# Minibinder mutations against an archaeal nucleoside 2-deoxyribosyltransferase

The binder covered a patch of an archaeal nucleoside 2-deoxyribosyltransferase made up of a hydrophobic strand, the end of a neighboring helix and the loops around them. All structures and binding effects described here came from computation, not experiment.

Target sequence: MKERISLKAYLSVPIISNRSLERARKIAEILERHGVDIISKWVLSEDPGWSLSPSKVFNRDVRGVEKCDFLVADVNEPSIGVGIEIALAWKMGKPIICLFEKGRRVSYMVLGMTNVILLEYSNYDELEKLLEEALKNLGIKRSSNLTCKRETS

Starting binder sequence: MSEEELEKEVEELKKEVEEAMKKAKGGGPDIFQDNPLLLKLKNLLIYLNILKGQILKGENASEEEKEQQEEIFEELKKRFRELKKEMKKKKQ

Structure prediction before any mutation:
């Protein structure tokens, strides 16, 4: 019996300030075309949980980072929430991909982190090529098939 | 190739990439955003770190997983050779 065939990404994007729902959805579309399941689905919604208490937001997001196979972060704009999620994923030993447009001023903390993949792009076609390459180099995507086998017992 | 042999080769390539990063930096600051070559080398080093970690954790790795690790390593070696060519073309 086959188990889940897609790997889970936590997509980390700014929500409170400088939110770009369009950019989040475009990144997710690219990842989903390459067989990735976005588990932080609320970042793709017009309502990402505005009525949730702060503790419920925190617990939801931390659990999402814990459950993911890797984290993809939009670091084009400063965001405390994105920074926290990157740090948690880093401490948990999760693979991390940070995305930023050419010409953006990105936090030195992100640029200087060890074990964080940095993808600088000028347009979404380039970003797709960079993401596809990163997924292959991480062992998440193979040229011939995307089946992920898992034995649980 | 044995897991010990693969890990050793991964570590050797990491050292070569680190040396190439020093050359690409040229004594200047670590400014990844406007230095595409340095950024690619940094990412390559990180892919190698991740691969090494997978090899060290794979006490029960399937043959399919071992094949994938070797395929990833061969791809990373190819990328490094391409980057070294790019470095030489920039110098002359």
């Amino acid at each position: 019996m086959k188990e889940r065939i897609s790997l889970k990404a936590y997509l980390s994007v700014p929500i409170i300030s400088n939110r770009s729902l369009e950019r989040a959805r475009k990144i997710a579309e690219i990842l989903e075309r390459h067989g990735v399941d976005i588990i932080s689905k609320w970042v793709l919604s017009e309502d990402p949980g505005w009525s949730l208490s702060p503790s419920k937001v925190f617990n939801r997001d931390v659990r999402g980072v814990e459950k993911c196979d890797f984290l993809v972060a939009d670091v084009n704009e400063p965001s405390i929430g994105v920074g926290i999620e990157i740090a948690l994923a880093w401490k948990m030993g999760k693979p991390i991909i940070c995305l930023f447009e050419k010409g953006r001023r990105v936090s030195y903390m992100v640029l200087g982190m060890t074990n964080v993949i940095l993808l600088e792009y000028s347009n979404y076609d380039e970003l797709e090529k960079l993401l596809e390459e990163a997924l292959k180099n991480l062992g998440i995507k193979r040229s011939s098939n995307l089946t992920c086998k898992r034995e649980t017992s | 190739m044995s897991e010990e042999e693969l890990e050793k080769e991964v570590e050797e390539l990491k050292k070569e990439v680190e040396e190439a990063m020093k050359k690409a930096k040229g004594g200047g600051p670590d400014i990844f955003q406007d230095n595409p070559l340095l950024l690619k080398l940094k990412n390559l080093l990180i892919y190698l770190n991740i691969l090494k970690g997978q090899i060290l954790k794979g006490e029960n790795a399937s043959e399919e997983e071992k094949e994938q690790q070797e395929e990833i390593f061969e791809e990373l070696k190819k990328r490094f050779r391409e980057l070294k060519k790019e470095m030489k073309k920039k110098k002359q």

In the 92-residue starting binder, loop residue Gln33 lay against the target's Phe100, Val106 and Leu111. Helix 2 met the target strand around Ile117 and Leu118, while helix 3 faced the stretch from Glu133 to Arg142. Each step mutated the parent sequence, meaning the best binder up to that point. Below, residues numbered up to 92 are the binder's, and higher numbers are the target's.

## Step 1: Gln33 to Phe, Asn43 to Lys, Ile46 to Phe, Tyr47 to Leu

With these four mutations, the binder scored far below the starting design, and it could not be placed reliably on the target. Gln33 had hydrogen-bonded to the target backbone at Arg104 and Val106, and Asn43 at Leu118, while Ile46 and Tyr47 had both touched Ile117. Any of the changes could have been responsible.

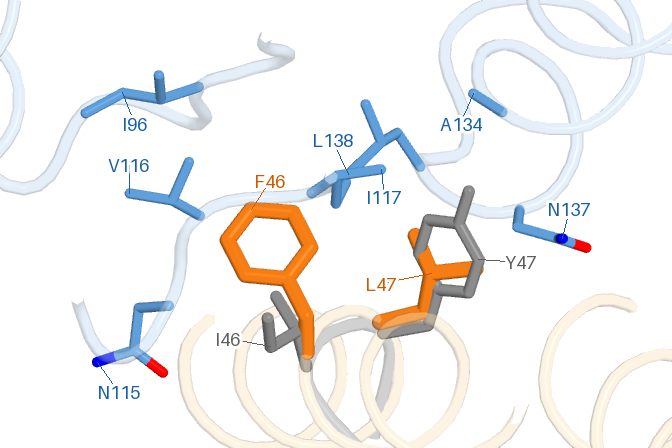
Ile46 to Phe and Tyr47 to Leu are overlaid on the earlier pose, with old side chains gray, new ones orange and target residues, including Ile117 and Leu138, blue. Only one of the repeated predictions is pictured each time, with dashes for its possible hydrogen bonds; some don't hold up in repeat predictions, and the text doesn't count them.

## Step 2: Lys42 to Gln, Asn43 to His, Ile46 to Val, Tyr47 to Val

Predicted affinity fell steeply after these mutations in helix 2, and no dependable complex emerged. Lys42 and Asn43 had bonded to the target backbone at Met113 and Leu118, respectively. Replacing both while shrinking two hydrophobic neighbors probably left the helix little grip.

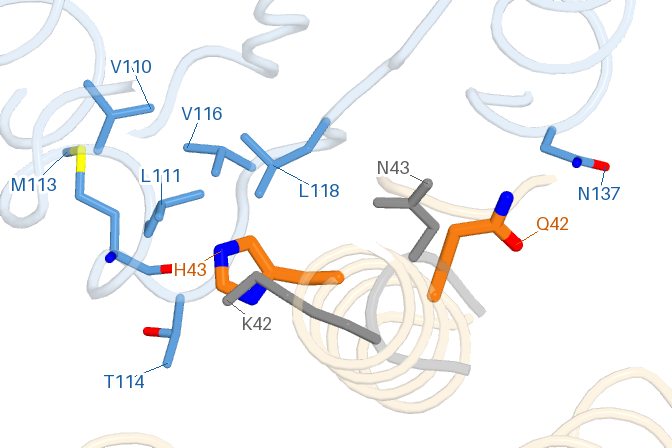
Asn43 to His and Lys42 to Gln are shown with target residues Met113, Val116 and Leu118.

## Step 3: Asn43 to Ile, Ile46 to Val

This pair also scored far below the parent sequence, with the binder's position uncertain. An isoleucine side chain cannot reproduce the hydrogen bond from Asn43 to the target's Leu118 backbone. That was a plausible cause, although the shorter side chain at 46 may have contributed.

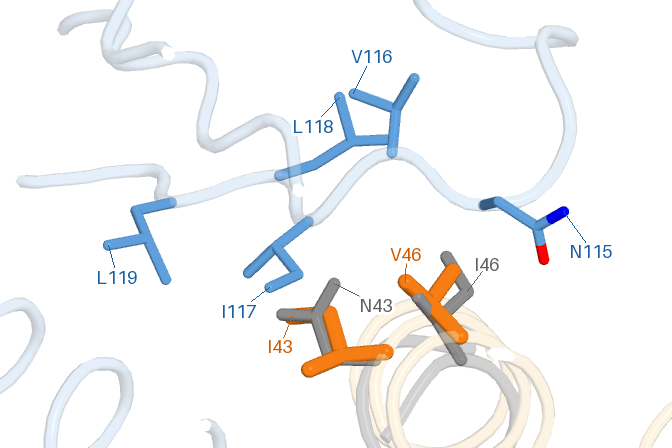
Ile46 to Val and Asn43 to Ile appear beside target residues Asn115 through Leu119.

## Step 4: Tyr47 to Phe, Glu64 to Ala, Ile72 to Val, Leu76 to Gln

A large fall in predicted affinity followed these mutations, the last three of them in helix 3. Tyr47 and Leu76 had rested against the target's Asn137 and Ile72 against Gly139, whereas Glu64 had been peripheral. Without a trustworthy model of the new complex, the cause remained unresolved.

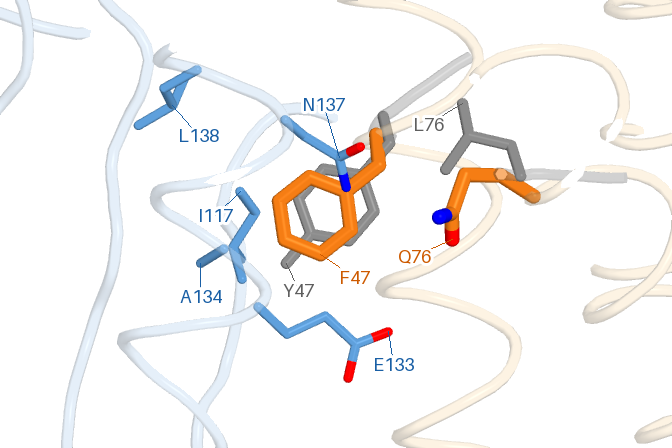
Tyr47 to Phe and Leu76 to Gln are drawn with the target's Ala134, Asn137 and Leu138.

## Step 5: Gln54 to Arg

Gln54 to Arg scored above the starting design, and the variant became the parent sequence. Glutamine at this helix 2 position had only grazed the target's Leu138. Arginine, which is longer and readily donates hydrogen bonds, bonded to that residue's backbone. The binder shifted, Lys42 gained a backbone bond to Val116, and Glu71 lost its salt bridge to Arg142. The new bonds apparently outweighed that loss.

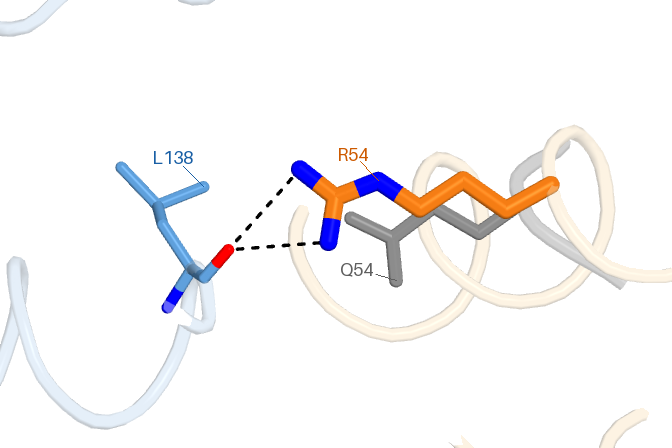
Gln54 to Arg is shown next to the target's Leu138.

## Step 6: Lys42 to Thr, Tyr47 to Leu

Together these mutations sent predicted affinity sharply down and left no credible binding arrangement. Threonine may have been too short to reach the target's Val116 backbone as lysine had. Leucine may have covered less of the surface beneath Tyr47, formed by Ile117, Ala134, Asn137 and Leu138.

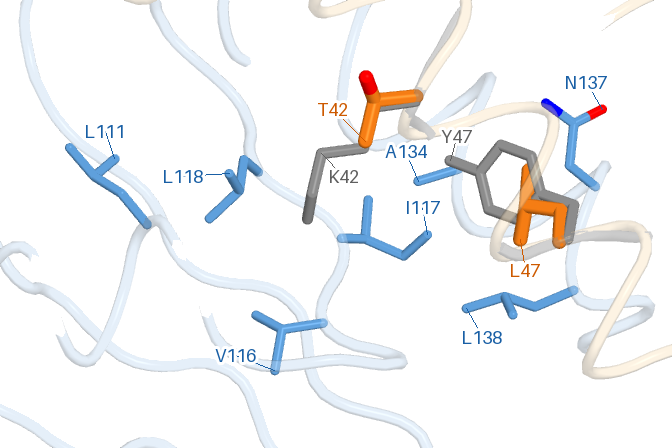
Tyr47 to Leu and Lys42 to Thr are superimposed on the earlier pose near target residues Val116, Ile117 and Leu138.

## Step 7: Ile31 to Asp, Ile46 to Ser

Predicted affinity rose greatly with this pair, and both mutations were carried forward. Ile46 had leaned on the target's Asn115 and Ile117. Serine stayed against Asn115 and added a hydrogen bond to the Val116 backbone, while Lys42 lost its own bond there. Asn49 also settled against Asn115, and Gln68 against Gly139.

In the binder's loop, Ile31 had only brushed Tyr108, and aspartate found no lasting partner. Serine, a small polar residue facing accessible backbone, was therefore the likelier contributor, though it was not tested alone.

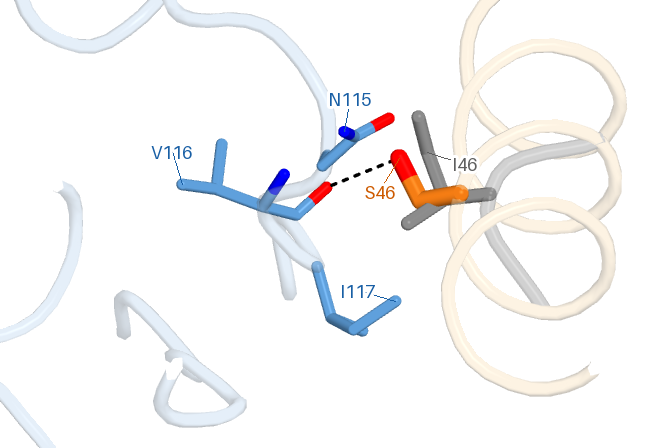
Ile46 to Ser appears with target residues Asn115, Val116 and Ile117.

## Step 8: Tyr47 to Phe

Tyr47 to Phe scored about level with the parent sequence and was not adopted. Phenylalanine covered the same target residues: Ile117, Ala134, Asn137 and Leu138. This suggested that the ring did the work and the hydroxyl added little.

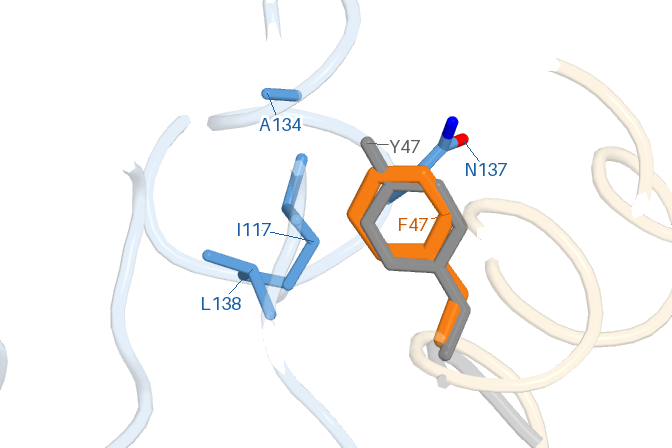
Tyr47 to Phe is drawn among the target's Ile117, Ala134, Asn137 and Leu138.

## Step 9: Ser46 to Ile, Leu76 to Met

The variant carrying both mutations scored far below the parent sequence. Methionine touched the target's Asn137 just as leucine had. Isoleucine lay along Asn115, Val116 and Ile117 but lacked serine's backbone hydrogen bond. Asn49 also lost its hold on Asn115, although Lys42 gained a bond to Leu111. Read with step 7, this pointed to a preference for serine over hydrophobic bulk at 46.

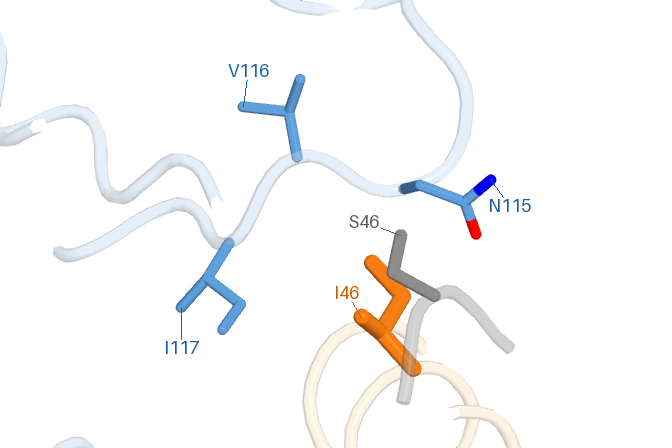
Ser46 to Ile is shown against target residues Asn115, Val116 and Ile117.

## Step 10: Lys42 to Arg, Gln68 to Asn, Ile72 to Val, Lys90 to Ala

These four mutations raised predicted affinity, and all entered the parent sequence. Lys42 had bonded to the target backbone at Met113. Arginine, with its forked set of hydrogen-bond donors, reached the backbone of Leu111, Met113 and Val116 while still lying across Leu118.

In helix 3, Asn68 preserved the bond to Gly139, Val72 made only glancing contact, and position 90 remained off the interface. Arginine's wider network was a plausible source of the gain, but its share could not be separated from the rest.

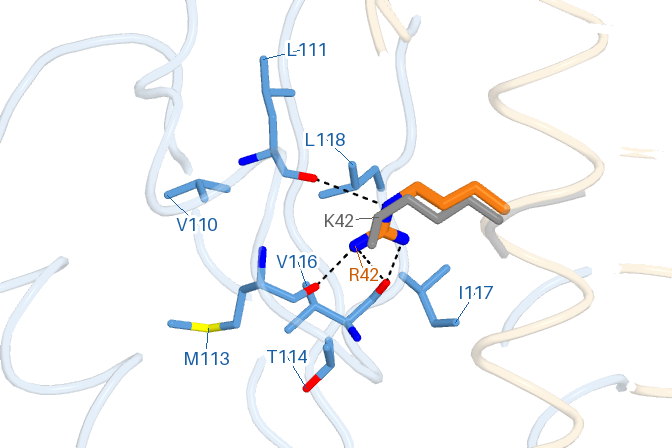
Lys42 to Arg appears with the target's Leu111, Met113, Val116 and Leu118.

## Step 11: Asn43 to Ala

On its own, Asn43 to Ala caused a large fall in predicted affinity. Asparagine had fitted against the target's Ile117 and Leu118 and bonded to the Leu118 backbone, whereas alanine scarcely reached Ile117. The binder moved, and Arg42 lost its bond to Val116. Asn43 therefore seemed to hold helix 2 in place on the strand.

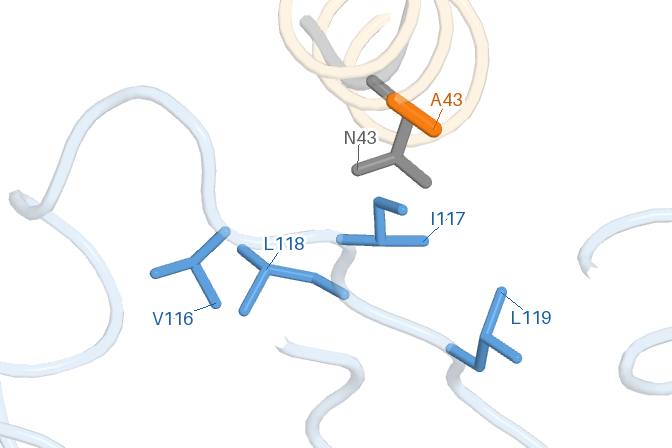
Asn43 to Ala is drawn beside target residues Val116 through Leu119.

## Step 12: Tyr47 to Asn, Lys78 to Tyr

This combination scored below the parent sequence. The small, polar Asn47 only skimmed the target's Ile117, Asn137 and Leu138, which the ring had covered. Neither residue at 78 in helix 3 engaged the target steadily, so lost packing at 47 was the likelier explanation.

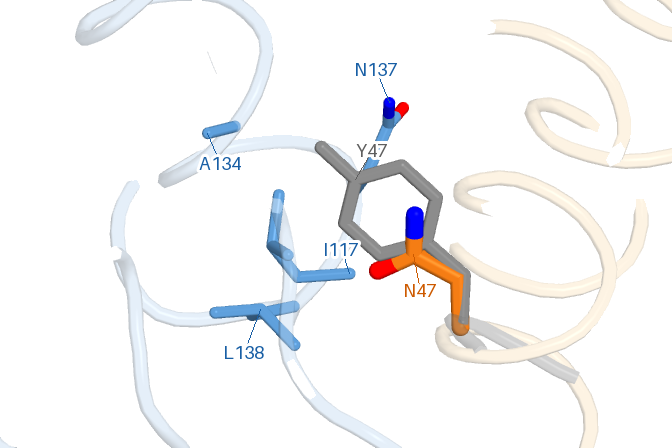
Tyr47 to Asn is shown with the target's Ile117, Ala134, Asn137 and Leu138.

## Step 13: Gln33 to His, Tyr47 to Trp

Predicted affinity fell a long way with these two mutations. His33 lay against the target's Gly103 and Arg105, giving up glutamine's backbone bonds and its seat among Phe100, Val106 and Leu111. Trp47 kept tyrosine's partners, but the binder shifted, and Ser46 and Asn49 lost interactions with Asn115. The lost loop anchor, the bulkier ring or both may have been responsible.

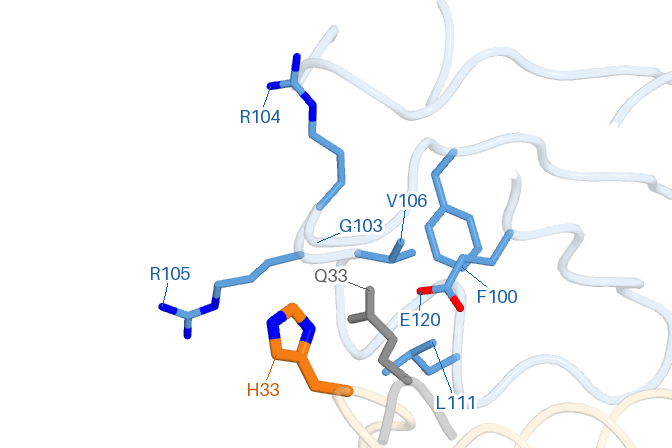
Gln33 to His appears near target residues Phe100, Gly103, Arg105 and Val106.

## Step 14: Arg42 to Glu, Ile50 to Glu, Arg54 to Ile, Glu75 to Lys

With all four mutations, the design scored far below the parent sequence. The backbone bonds of both arginines disappeared: Glu42 hardly met the target's Met113, and Ile54 rested on Ile140. Neither replacement normally donates side-chain hydrogen bonds, which probably mattered. Glu50 also put a charge against hydrophobic Leu138, while position 75 stayed marginal.

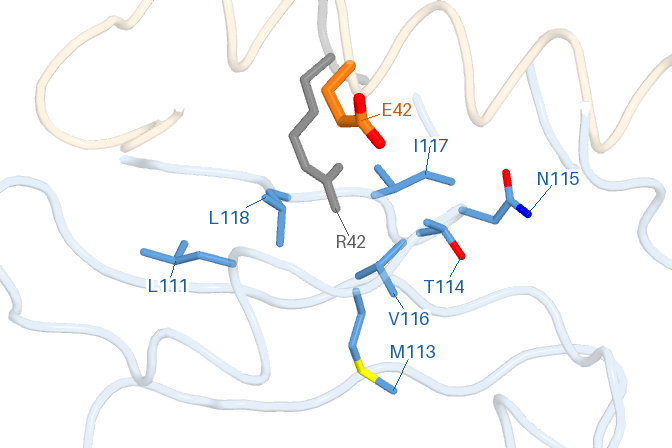
Arg42 to Glu is drawn with the target's Leu111, Met113, Val116 and Leu118.

## Step 15: Phe32 to Leu, Arg42 to His

Predicted affinity was essentially unchanged by this pair, so the parent sequence stayed. Loop position 32 touched the target only lightly before and after. His42 kept the Val116 backbone bond and the contact with Leu118, but not the bonds to Leu111 and Met113. Arginine's full network thus appeared dispensable, at least alongside Leu32.

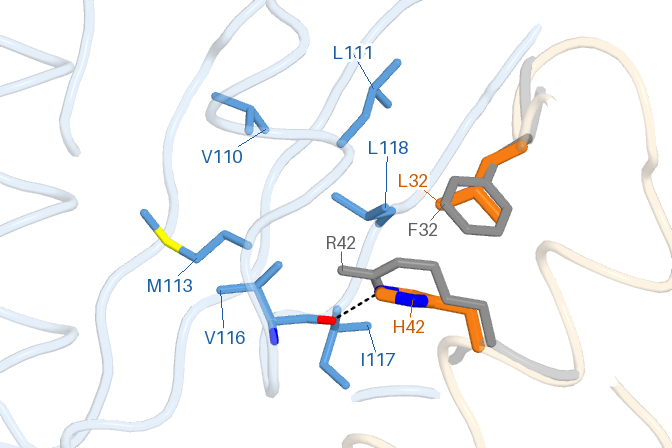
Arg42 to His and Phe32 to Leu are shown near target residues Leu111, Val116 and Leu118.

## Step 16: Leu76 to Gln

Leu76 to Gln scored below the parent sequence. Leucine's packing against the target's Asn137 gave way to a hydrogen bond with its backbone. Glu75 gained a salt bridge to Lys136, while Asn68 lost packing against Gly139 and Arg79 against Glu133. These mixed changes did not clearly explain the result, though removing water from a polar amide may have cost more than its bond returned.

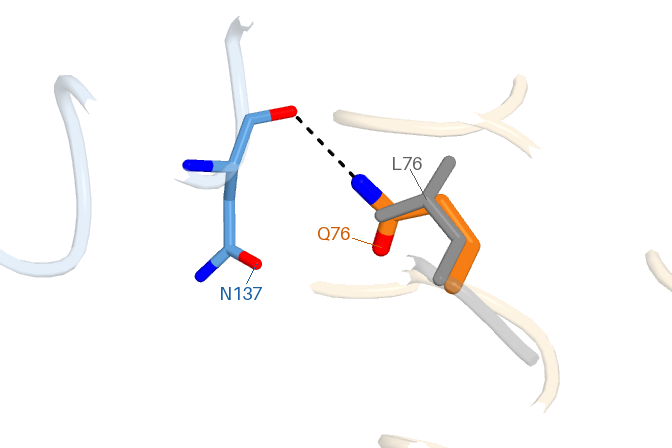
Leu76 to Gln appears beside the target's Asn137.

## Step 17: Arg42 to Phe, Asn43 to Thr, Ile50 to Met, Lys78 to Asn

A steep fall in predicted affinity accompanied these mutations. Phe42 still touched the target's Leu118 and Thr43 its Ile117, but neither bonded to the backbone, and Asn68 lost its bond to Gly139. Met50 spread onto Pro95 and Ile117, and position 78 stayed uninvolved. Broader hydrophobic contact apparently could not replace the missing hydrogen bonds.

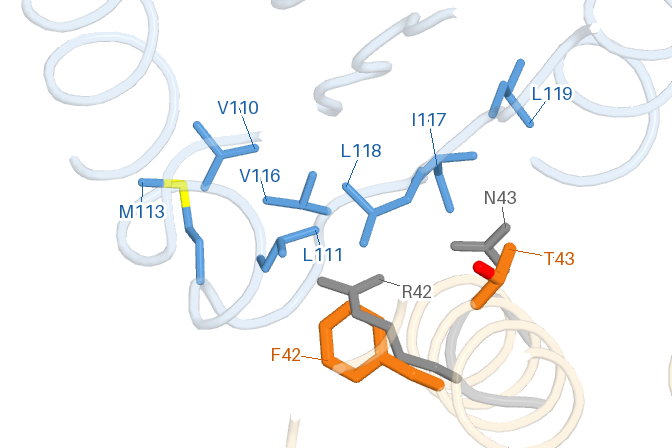
Arg42 to Phe and Asn43 to Thr are drawn with target residues Met113, Val116, Ile117 and Leu118.

## The resulting design

The best design came from step 10 and scored far above the start, with a confidently predicted interface. It carried Ile31 to Asp, Lys42 to Arg, Ile46 to Ser, Gln54 to Arg, Gln68 to Asn, Ile72 to Val and Lys90 to Ala.

Final binder sequence: MSEEELEKEVEELKKEVEEAMKKAKGGGPDDFQDNPLLLKLRNLLSYLNILKGRILKGENASEEEKENQEEVFEELKKRFRELKKEMKKAKQ

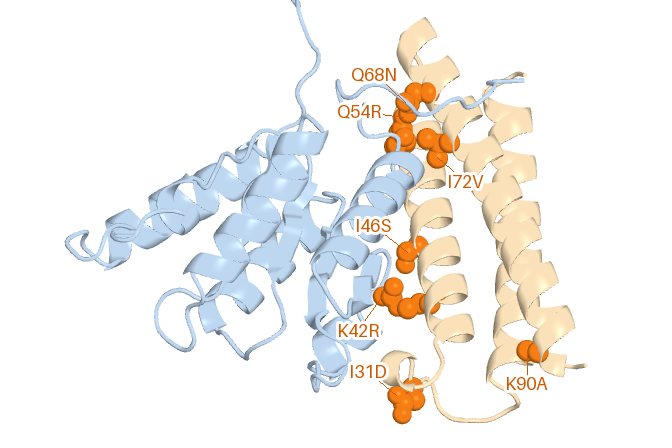
The whole final complex is shown with the target pale blue, the binder pale orange and side chains that differ from the start as orange spheres.

## What this target wanted from a binder

The predictions favored side chains that hydrogen-bonded to the target's backbone. On helix 2, the clearest cases were asparagine at 43, facing Leu118, and arginine at 54, reaching Leu138, each tested by a single mutation. Combined mutations supported a small hydroxyl residue at 46 and a donor such as arginine or histidine at 42, both bonding to Val116. Glutamine at 33 appeared to anchor the loop, although it was never changed alone.

Around those bonds, the predictions favored tyrosine or phenylalanine at 47 over the target's Ile117 and Leu138, and leucine over glutamine at 76. The best design also retained Ile50 against Leu138, a bond from Asn68 to Gly139, and salt bridges from Glu71 to Arg142 and Arg79 to Glu133.

The changes to avoid, going by predicted affinity, were replacing Asn43, restoring hydrophobic bulk at 46, removing the ring at 47, and putting an acidic or nonpolar residue at 42, though most of these were seen only in combination. Although the target strand carried hydrophobic side chains, it was best matched by polar groups aimed at its backbone, with hydrophobic packing alongside.